Interviewer: What does the starting design look like against this bacterial AsnC family protein?

The target sequence is MKWKDVITDPDEIKVFMALDGPKYTWRTVSAIARQTGLTEDCVLQILKKHNMELTRLSETPSASGTPLVGLRERVG

The starting minibinder is SSLEEELLRRKSEAVILLRRMFYRHARILAAGRKPPPPKGAPPDDDPEAAALLAAASSPSASPAARRRFLEYMLEKIAKIGKVFGQ

Computed backbone of the complex, before any changes:
């Protein structure tokens, strides 16, 4: 698991644990915030920091148009 | 530095991708079709979005119903685009 070798910040670990869940490969920012207890702004800053290295946005949003985020090691 | 340039390029790619998501949904709705949900994602839990999408996806949907959904969608993606485009 590549992110576990790199991520050390406690808040970042919470976000990556939420992305690395057993059930869904794609998550919304709001779902990550709810699961982690972090603000959406905090989650967004973490996702921006690691964008295209460890995380990425899906090319397809949810049907309702909400952007989705995944771990690159799972979704490519 | 080349690292700084790469990071700026990645921010721009996110904004481009978000714009493509918006226009793709707009084209699907204009064709009278419903946007498909992606595999591997949880069900949407936003009742307002679901209601707006249902109205916009109807075969008899008005241009106003489609615009209302797309405006709501744009609000959601603009928040992310602002952060990623900084």
């Amino acid at each position: 698991m590549k992110w576990k070798d790199v991520i050390t910040d406690p808040d970042e670990i919470k976000v990556f644990m939420a992305l690395d869940g057993p059930k869904y490969t794609w998550r919304t920012v709001s779902a990550i915030a709810r699961q982690t207890g972090l603000t959406e702004d905090c989650v967004l800053q973490i996702l921006k920091k690691h964008n295209m290295e460890l995380t990425r946005l899906s090319e397809t949003p949810s049907a309702s148009g909400t952007p989705l985020v995944g771990l690159r090691e799972r979704v490519g | 530095s080349s690292l700084e340039e790469e990071l700026l390029r990645r921010k721009s790619e996110a904004v481009i991708l978000l714009r493509r998501m918006f226009y793709r949904h707009a084209r699907i709705l204009a064709a009278g079709r419903k946007p498909p949900p992606p595999k591997g994602a949880p069900p949407d839990d936003d009742p307002e979005a679901a209601a707006l999408l249902a109205a916009a996806s109807s075969p008899s949907a008005s241009p106003a119903a489609r615009r209302r959904f797309l405006e709501y969608m744009l609000e959601k993606i603009a928040k992310i685009g602002k952060v990623f485009g900084q």

Designer: Binder helices 2 and 4 lay L17, L18, M21, I77, I80, V83 and F84 across a surface that includes target L44, L47, L57, P61 and P67. A binder loop pairs its backbone at G40 with target T25 and W26, while helices 3 and 4 touch the target's S62 to T66 loop. All structures and binding outcomes here are predictions from modeled interfaces, not measurements.

Interviewer: What does L53->F + K79->E do?

Designer: It is predicted to diminish binding sharply. Binder K79 forms a salt bridge with target E40 and rests against L44; glutamate instead puts two negative charges together, a likely penalty. The other substitution, in helix 3, moves a contact from target A63 to S64 and may contribute.

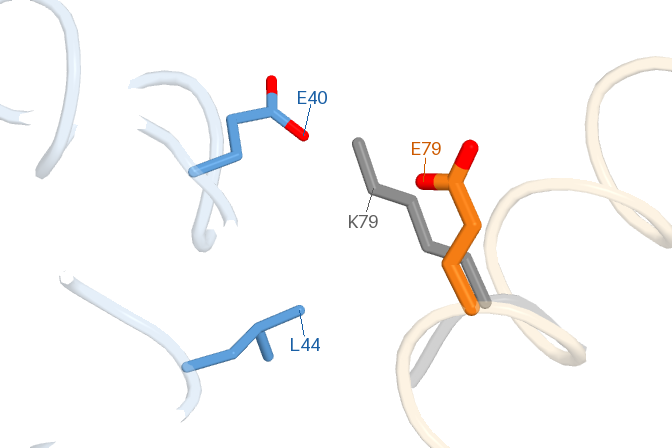
K79->E beside target E40 and L44, with the old side chain gray, the new one orange and target residues blue. The close-ups each come from a single predicted structure, whose polar contacts are dashed; some don't hold up in repeat predictions, and the text doesn't count them.

Interviewer: And G40->N + P42->E?

Designer: This pair is predicted to boost binding and becomes the current lead. In the binder loop, N40 keeps the backbone pairing and adds packing against target Y24 and T25. E42 retains proline's contact with target Y24, gains a salt bridge to R27 and hydrogen-bonds to the W26 backbone. Complementary charge and extended backbone pairing plausibly help, though neither substitution is tested alone.

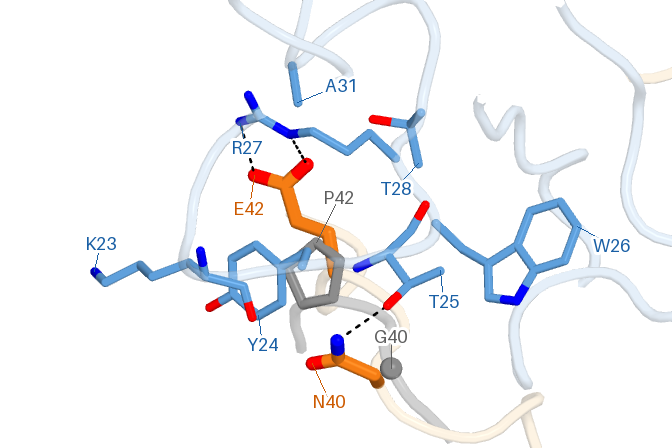
G40->N + P42->E alongside target Y24, T25, W26 and R27.

Interviewer: How does A14->P + P37->Q + P38->R + P43->N compare with that lead?

Designer: Predicted binding is essentially unchanged, so the lead stays. Binder R38 preserves packing on target W26, T60 and L68 and forms a salt bridge with E59, but approaches the positive R56. Binder N43 trades target Y24 for hydrogen bonds to S62 and S64, while P14 and Q37 only graze the target. Gains and losses may cancel.

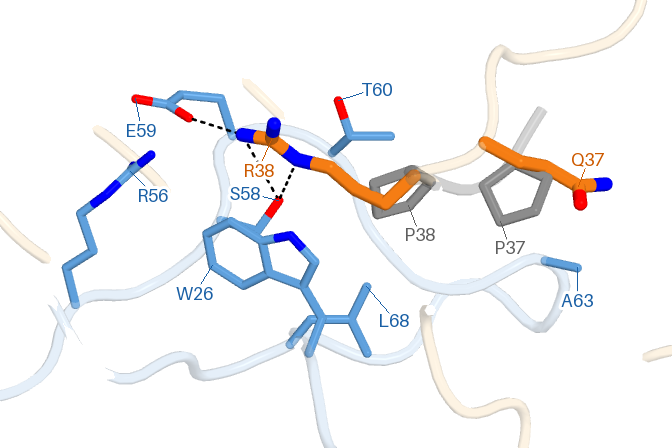
P38->R and P37->Q near target W26, R56, E59 and T60.

Interviewer: What about E42->D + S57->A?

Designer: That candidate is predicted to diminish binding. The shorter aspartate keeps the salt bridge to target R27 and adds a hydrogen bond to the T28 backbone, and binder position 57 stays off the interface. Binder N40 loses its packing on target Y24, but the contacts offer no clear explanation.

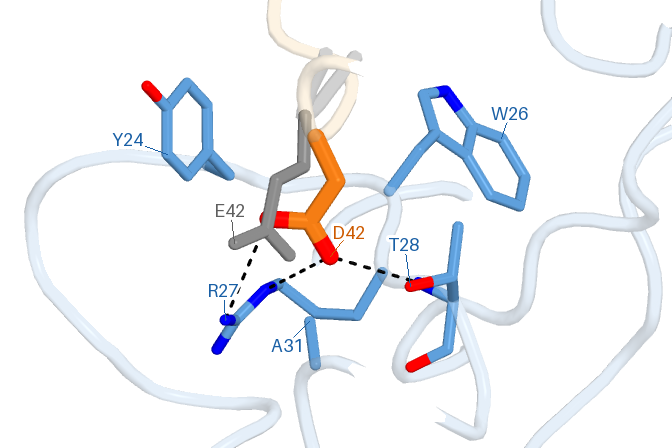
E42->D beside target Y24, W26, R27 and T28.

Interviewer: Suppose the lead takes N40->L + K76->L.

Designer: The substitutions are predicted to diminish binding greatly. Binder K76, in helix 4, hydrogen-bonds to target T66 and the S64 backbone, which leucine's side chain cannot do. Binder L40 keeps the backbone pairing but loses asparagine's hydrogen bond to target T25. Stripping polar partners from these loops may be the cost.

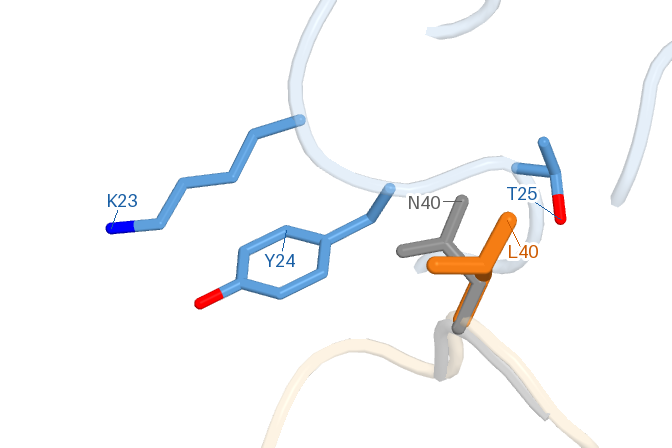
N40->L near target K23, Y24 and T25.

Interviewer: Where does R24->H + N40->H + A41->F + I80->F land?

Designer: It is predicted to diminish binding severely, with no reliable placement on the target. In the lead, binder R24 and A41 make only glancing contact, N40 pairs with the target backbone, and I80 nestles against target L44 and P67. Rings might crowd these sites, but the cause is unresolved.

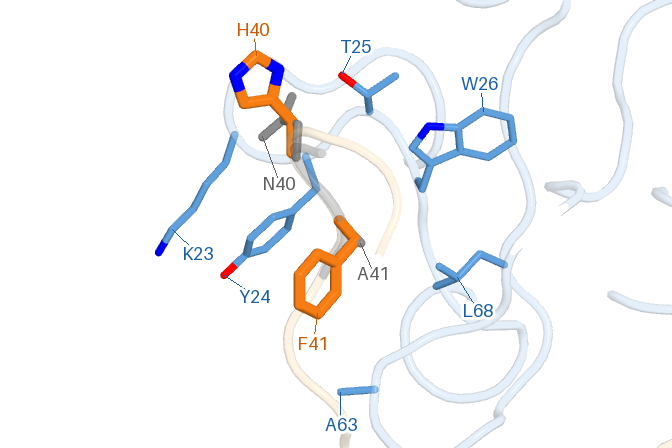
N40->H and A41->F with target Y24, T25, W26 and L68.

Interviewer: Take M21->R + N40->D + F69->R + M73->Q.

Designer: Here the change is predicted to diminish binding substantially. Binder R21 gains a salt bridge to target E59 but abandons methionine's packing on P61 and P67, and binder L17 loses its contacts too. D40 keeps the backbone pairing, R69 loosens against target S64, and Q73 hydrogen-bonds to that residue's backbone. The polar gains apparently cannot replace the nonpolar packing.

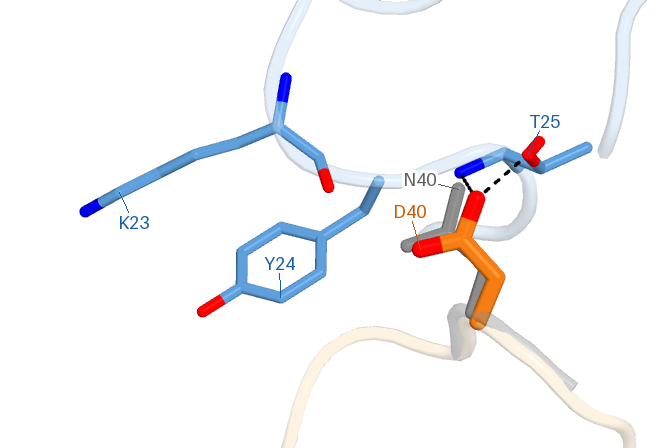
N40->D next to target K23, Y24 and T25.

Interviewer: How does P37->Y + N40->W fare?

Designer: The combination is predicted to diminish binding. Binder Y37 reaches target A63 as well as S62, but W40 gives up asparagine's contact with target Y24 and its side-chain hydrogen bond to T25. Binder H25 also releases the target's S62 and A63 backbone. The added bulk may unsettle the neighboring loops.

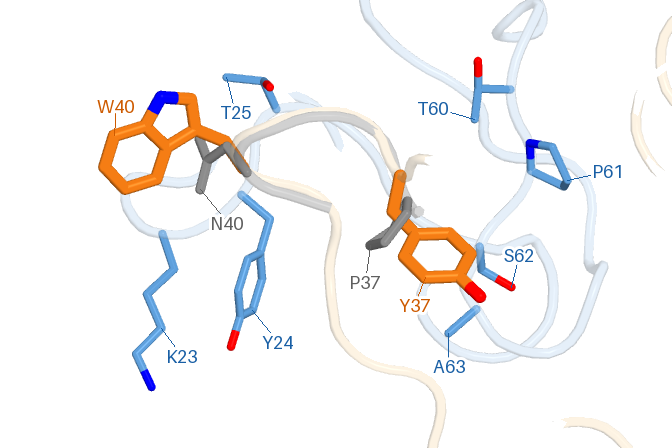
N40->W and P37->Y with target Y24, T25, S62 and A63.

Interviewer: What happens with R24->Y + P35->N + D44->Q + F69->H?

Designer: Together they are predicted to diminish binding markedly. Binder D44 hydrogen-bonds to target S62, S64 and T66, whereas glutamine holds only S64; a compact carboxylate may suit those hydroxyls better. Binder Y24 gains target P61 as H25 loses it, N35 makes no lasting contact, and H69 just brushes target S64. No single substitution can be blamed.

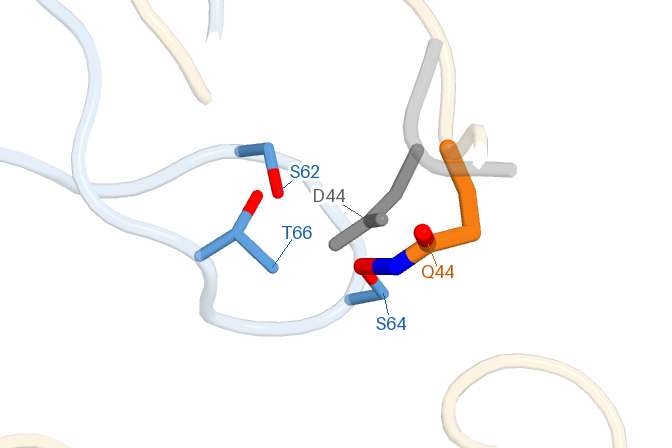
D44->Q facing target S62, S64 and T66.

Interviewer: And L18->F + M73->F + K76->F + I80->F?

Designer: This candidate is predicted to diminish binding drastically, and its position on the target becomes uncertain. In the lead, binder L18 and I80 both meet target P67, while M73 and K76 line the loop just before it. So many rigid rings probably overfill that space, and lysine's hydrogen bonding is removed as well.

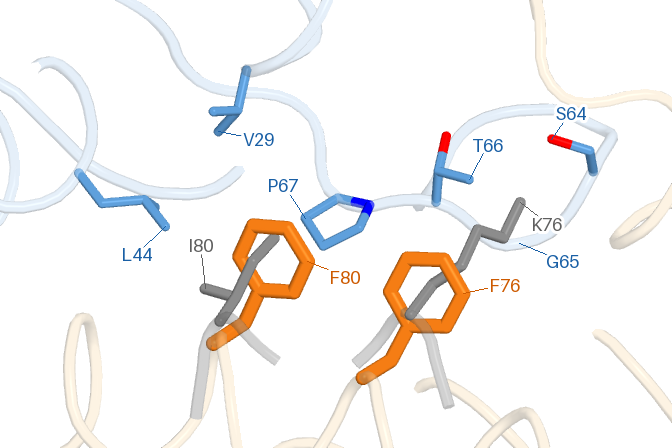
I80->F and K76->F around target L44, S64, T66 and P67.

Interviewer: What is the outcome for L17->N + F84->S?

Designer: It is predicted to diminish binding heavily, leaving no dependable bound arrangement. In the lead, binder L17 lies against target L57 and E59, and F84 covers L47, K48 and N51. Smaller, polar side chains would bury less of this surface, probably weakening the grip of both binder helices.

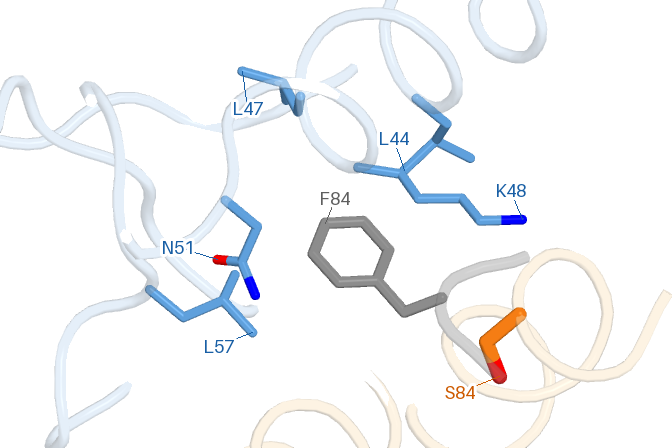
F84->S, laid onto the earlier design's pose, near target L47, K48, N51 and L57.

Interviewer: Consider R10->F + H25->R.

Designer: The pair is predicted to diminish binding. Phenylalanine drops binder R10's salt bridge to target E53 and finds no replacement contact. In helix 2, arginine keeps histidine's hydrogen bond to the target A63 backbone but loses the one to S62, along with packing on P61 and G65. Either loss could matter.

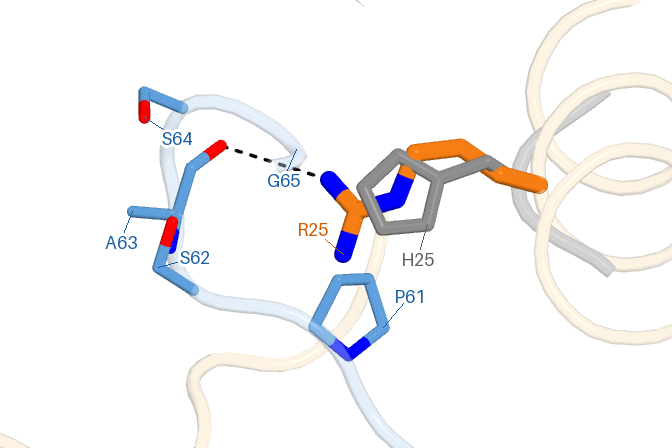
H25->R beside target P61, S62, A63 and G65.

Interviewer: How about R10->H + P38->L + E42->M + P43->M?

Designer: These are predicted to diminish binding considerably. Binder M42 retains the packing and backbone pairing but, being uncharged, cannot form a salt bridge with target R27. L38 loses target W26, M43 leaves target Y24, and H10 gives up target E53. The binder loop seems to lose both charge pairing and fit.

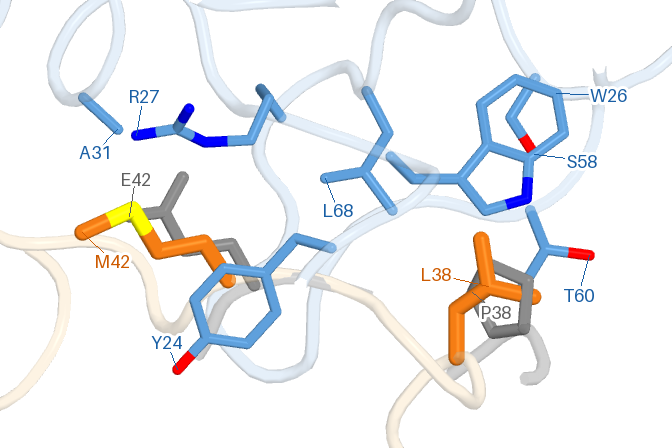
E42->M and P38->L near target Y24, W26, R27 and L68.

Interviewer: What follows from A14->P + L53->I + I77->F + I80->N?

Designer: The set is predicted to diminish binding steeply. Binder N80 loses target L44, and although F77 still meets target P67, binder L18 and M21 no longer do. P14 and I53 make little or no contact. A polar amide beside a larger ring plausibly disrupts this hydrophobic cluster.

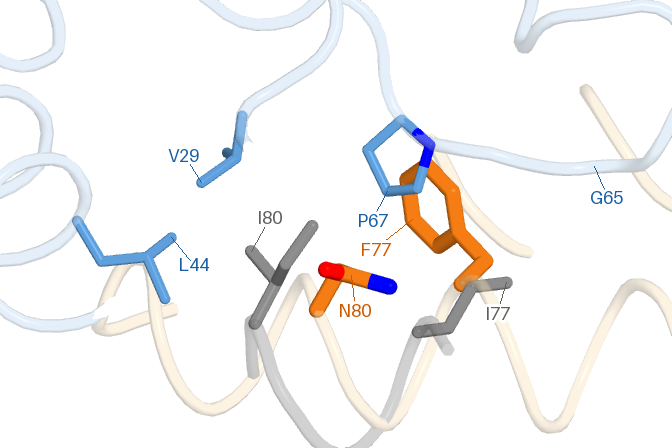
I77->F and I80->N around target L44, G65 and P67.

Interviewer: And with P35->I + P38->L + N40->L + M73->S?

Designer: That is predicted to diminish binding by a wide margin. Binder L38 loses target L68, L40 loses target Y24, and I35 stays clear of the interface. The short S73 hardly reaches target G65, where methionine packs. Removing prolines may also make the binder loop floppier, though that is an inference.

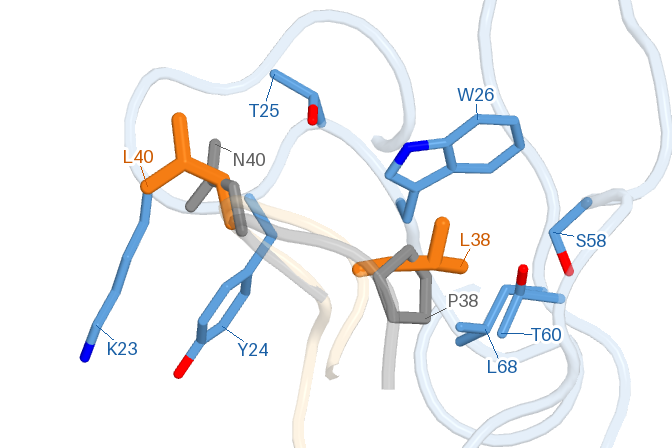
N40->L and P38->L with target Y24, T25, W26 and L68.

Interviewer: What does F69->L + V83->D give?

Designer: It is predicted to diminish binding strongly, and the binder shifts on the target. Binder V83 packs against target L44 and K48, and its backbone hydrogen-bonds to K48. Aspartate keeps only L44, placing a charge against a hydrocarbon side chain, which is probably unfavorable. Binder L69 also loses target S64.

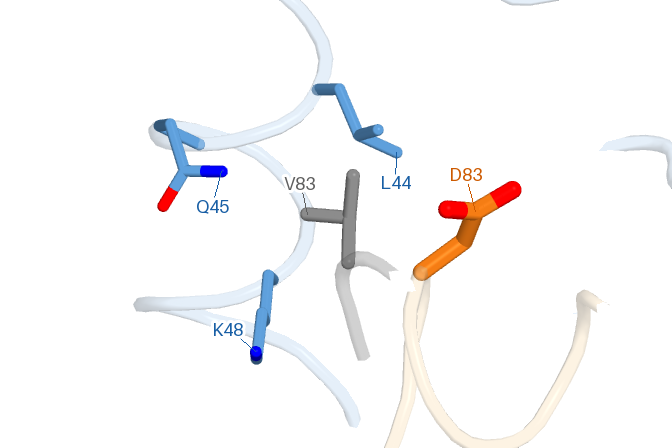
V83->D beside target L44, Q45 and K48.

Interviewer: How does I80->V + F84->Y turn out?

Designer: This pair is predicted to boost binding and becomes the current lead. Both substitutions sit in binder helix 4. Valine preserves the packing on target L44 and P67 with less bulk, while tyrosine keeps L47, K48 and N51 and also reaches L57. The smaller neighbor may let the ring settle better, but their contributions cannot be separated.

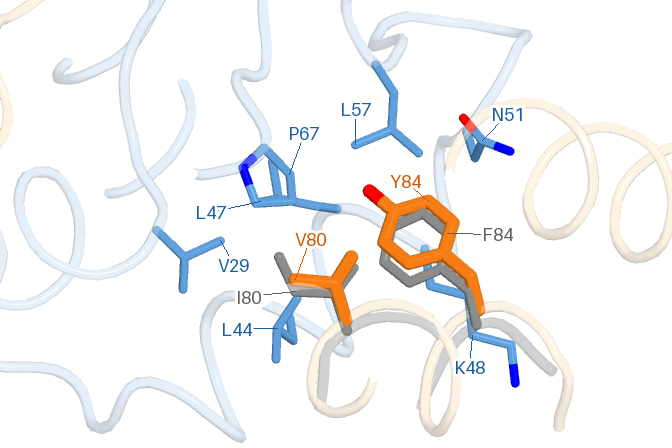
F84->Y and I80->V against target L44, L47, K48, L57 and P67.

Interviewer: From that lead, what about F69->Y + K79->R?

Designer: The candidate is predicted to diminish binding. Binder R79 maintains the salt bridge to target E40, and Y69 adds hydrogen bonds to the target S64 and G65 backbone. Meanwhile, binder H25 loses its hold on that same target loop, so the new bonds may merely displace others.

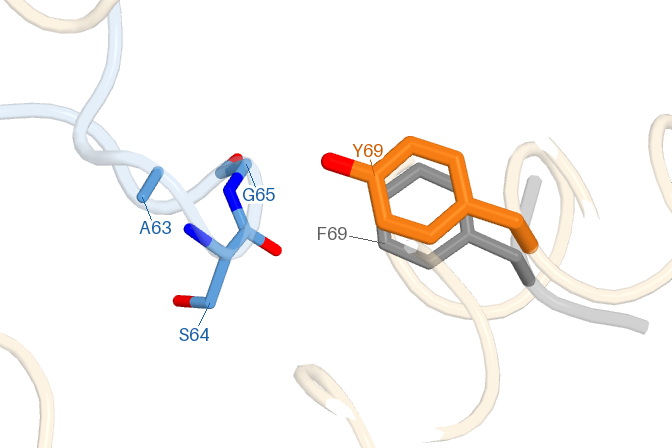
F69->Y next to target A63, S64 and G65.

Interviewer: And K11->P + A14->D + N40->G + F69->H?

Designer: This combination is predicted to boost binding and takes over as the current lead. Binder D14, in helix 2, gains a hydrogen bond to target N51 and packs on L57, a plausible benefit. P11 stays off the interface, and H69 still rests on target S64. G40 keeps the backbone pairing, suggesting that asparagine's side chain is dispensable here. The gain comes despite binder R10 losing its salt bridge to target E53.

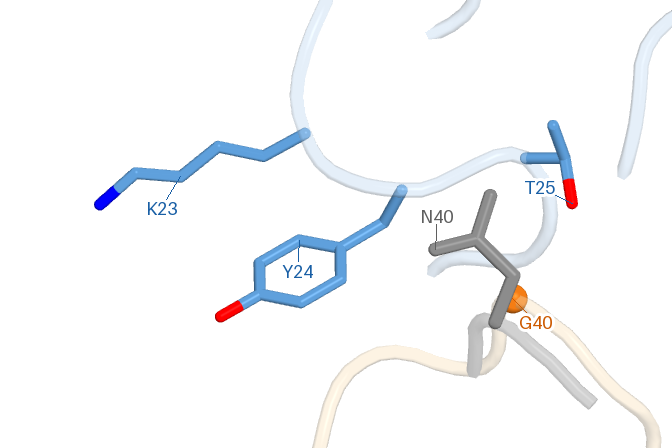
N40->G beside target K23, Y24 and T25.

Interviewer: Which design comes out best overall?

Designer: That lead, with a confident modeled interface and much stronger predicted binding than the start. It carries K11->P + A14->D + P42->E + F69->H + I80->V + F84->Y, with binder position 40 back to glycine.

Its sequence is SSLEEELLRRPSEDVILLRRMFYRHARILAAGRKPPPPKGAEPDDDPEAAALLAAASSPSASPAARRRHLEYMLEKIAKVGKVYGQ

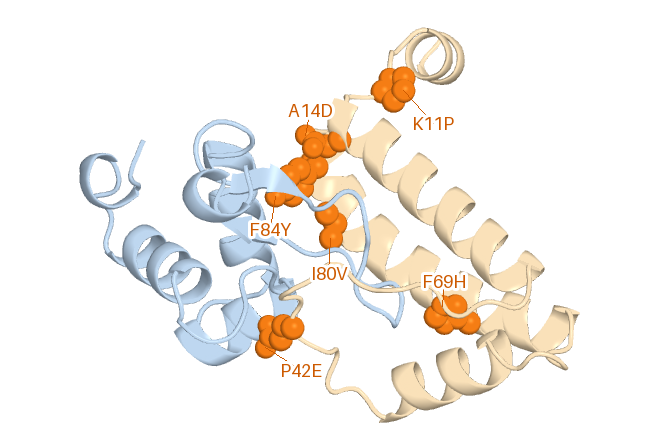
The whole final complex, with the target pale blue, the binder pale orange and side chains that differ from the start as orange spheres.

Interviewer: What does this target want from a binder?

Designer: The predictions favor a close-fitting nonpolar center over target L44, L47, L57, P61 and P67. That means aliphatic side chains at binder 17, 18, 77, 80 and 83, methionine at 21 and 73, and an aromatic ring at 84, with V80 and Y84 the preferred pair.

Around it, they favor binder K79 opposite target E40, E42 opposite target R27, D14 by target N51, and D44 and K76 along the target's S62 to T66 loop. Binder position 40 needs to pair its backbone with target T25 and W26, which glycine or asparagine allows in the leads.

The predictions argue against crowding the center with rings, making it polar, putting bulky residues at binder 40, or facing target E40 with an acid. Extra hydrogen bonds do not guarantee a predicted gain, and because substitutions come in groups, each single-position preference remains an inference.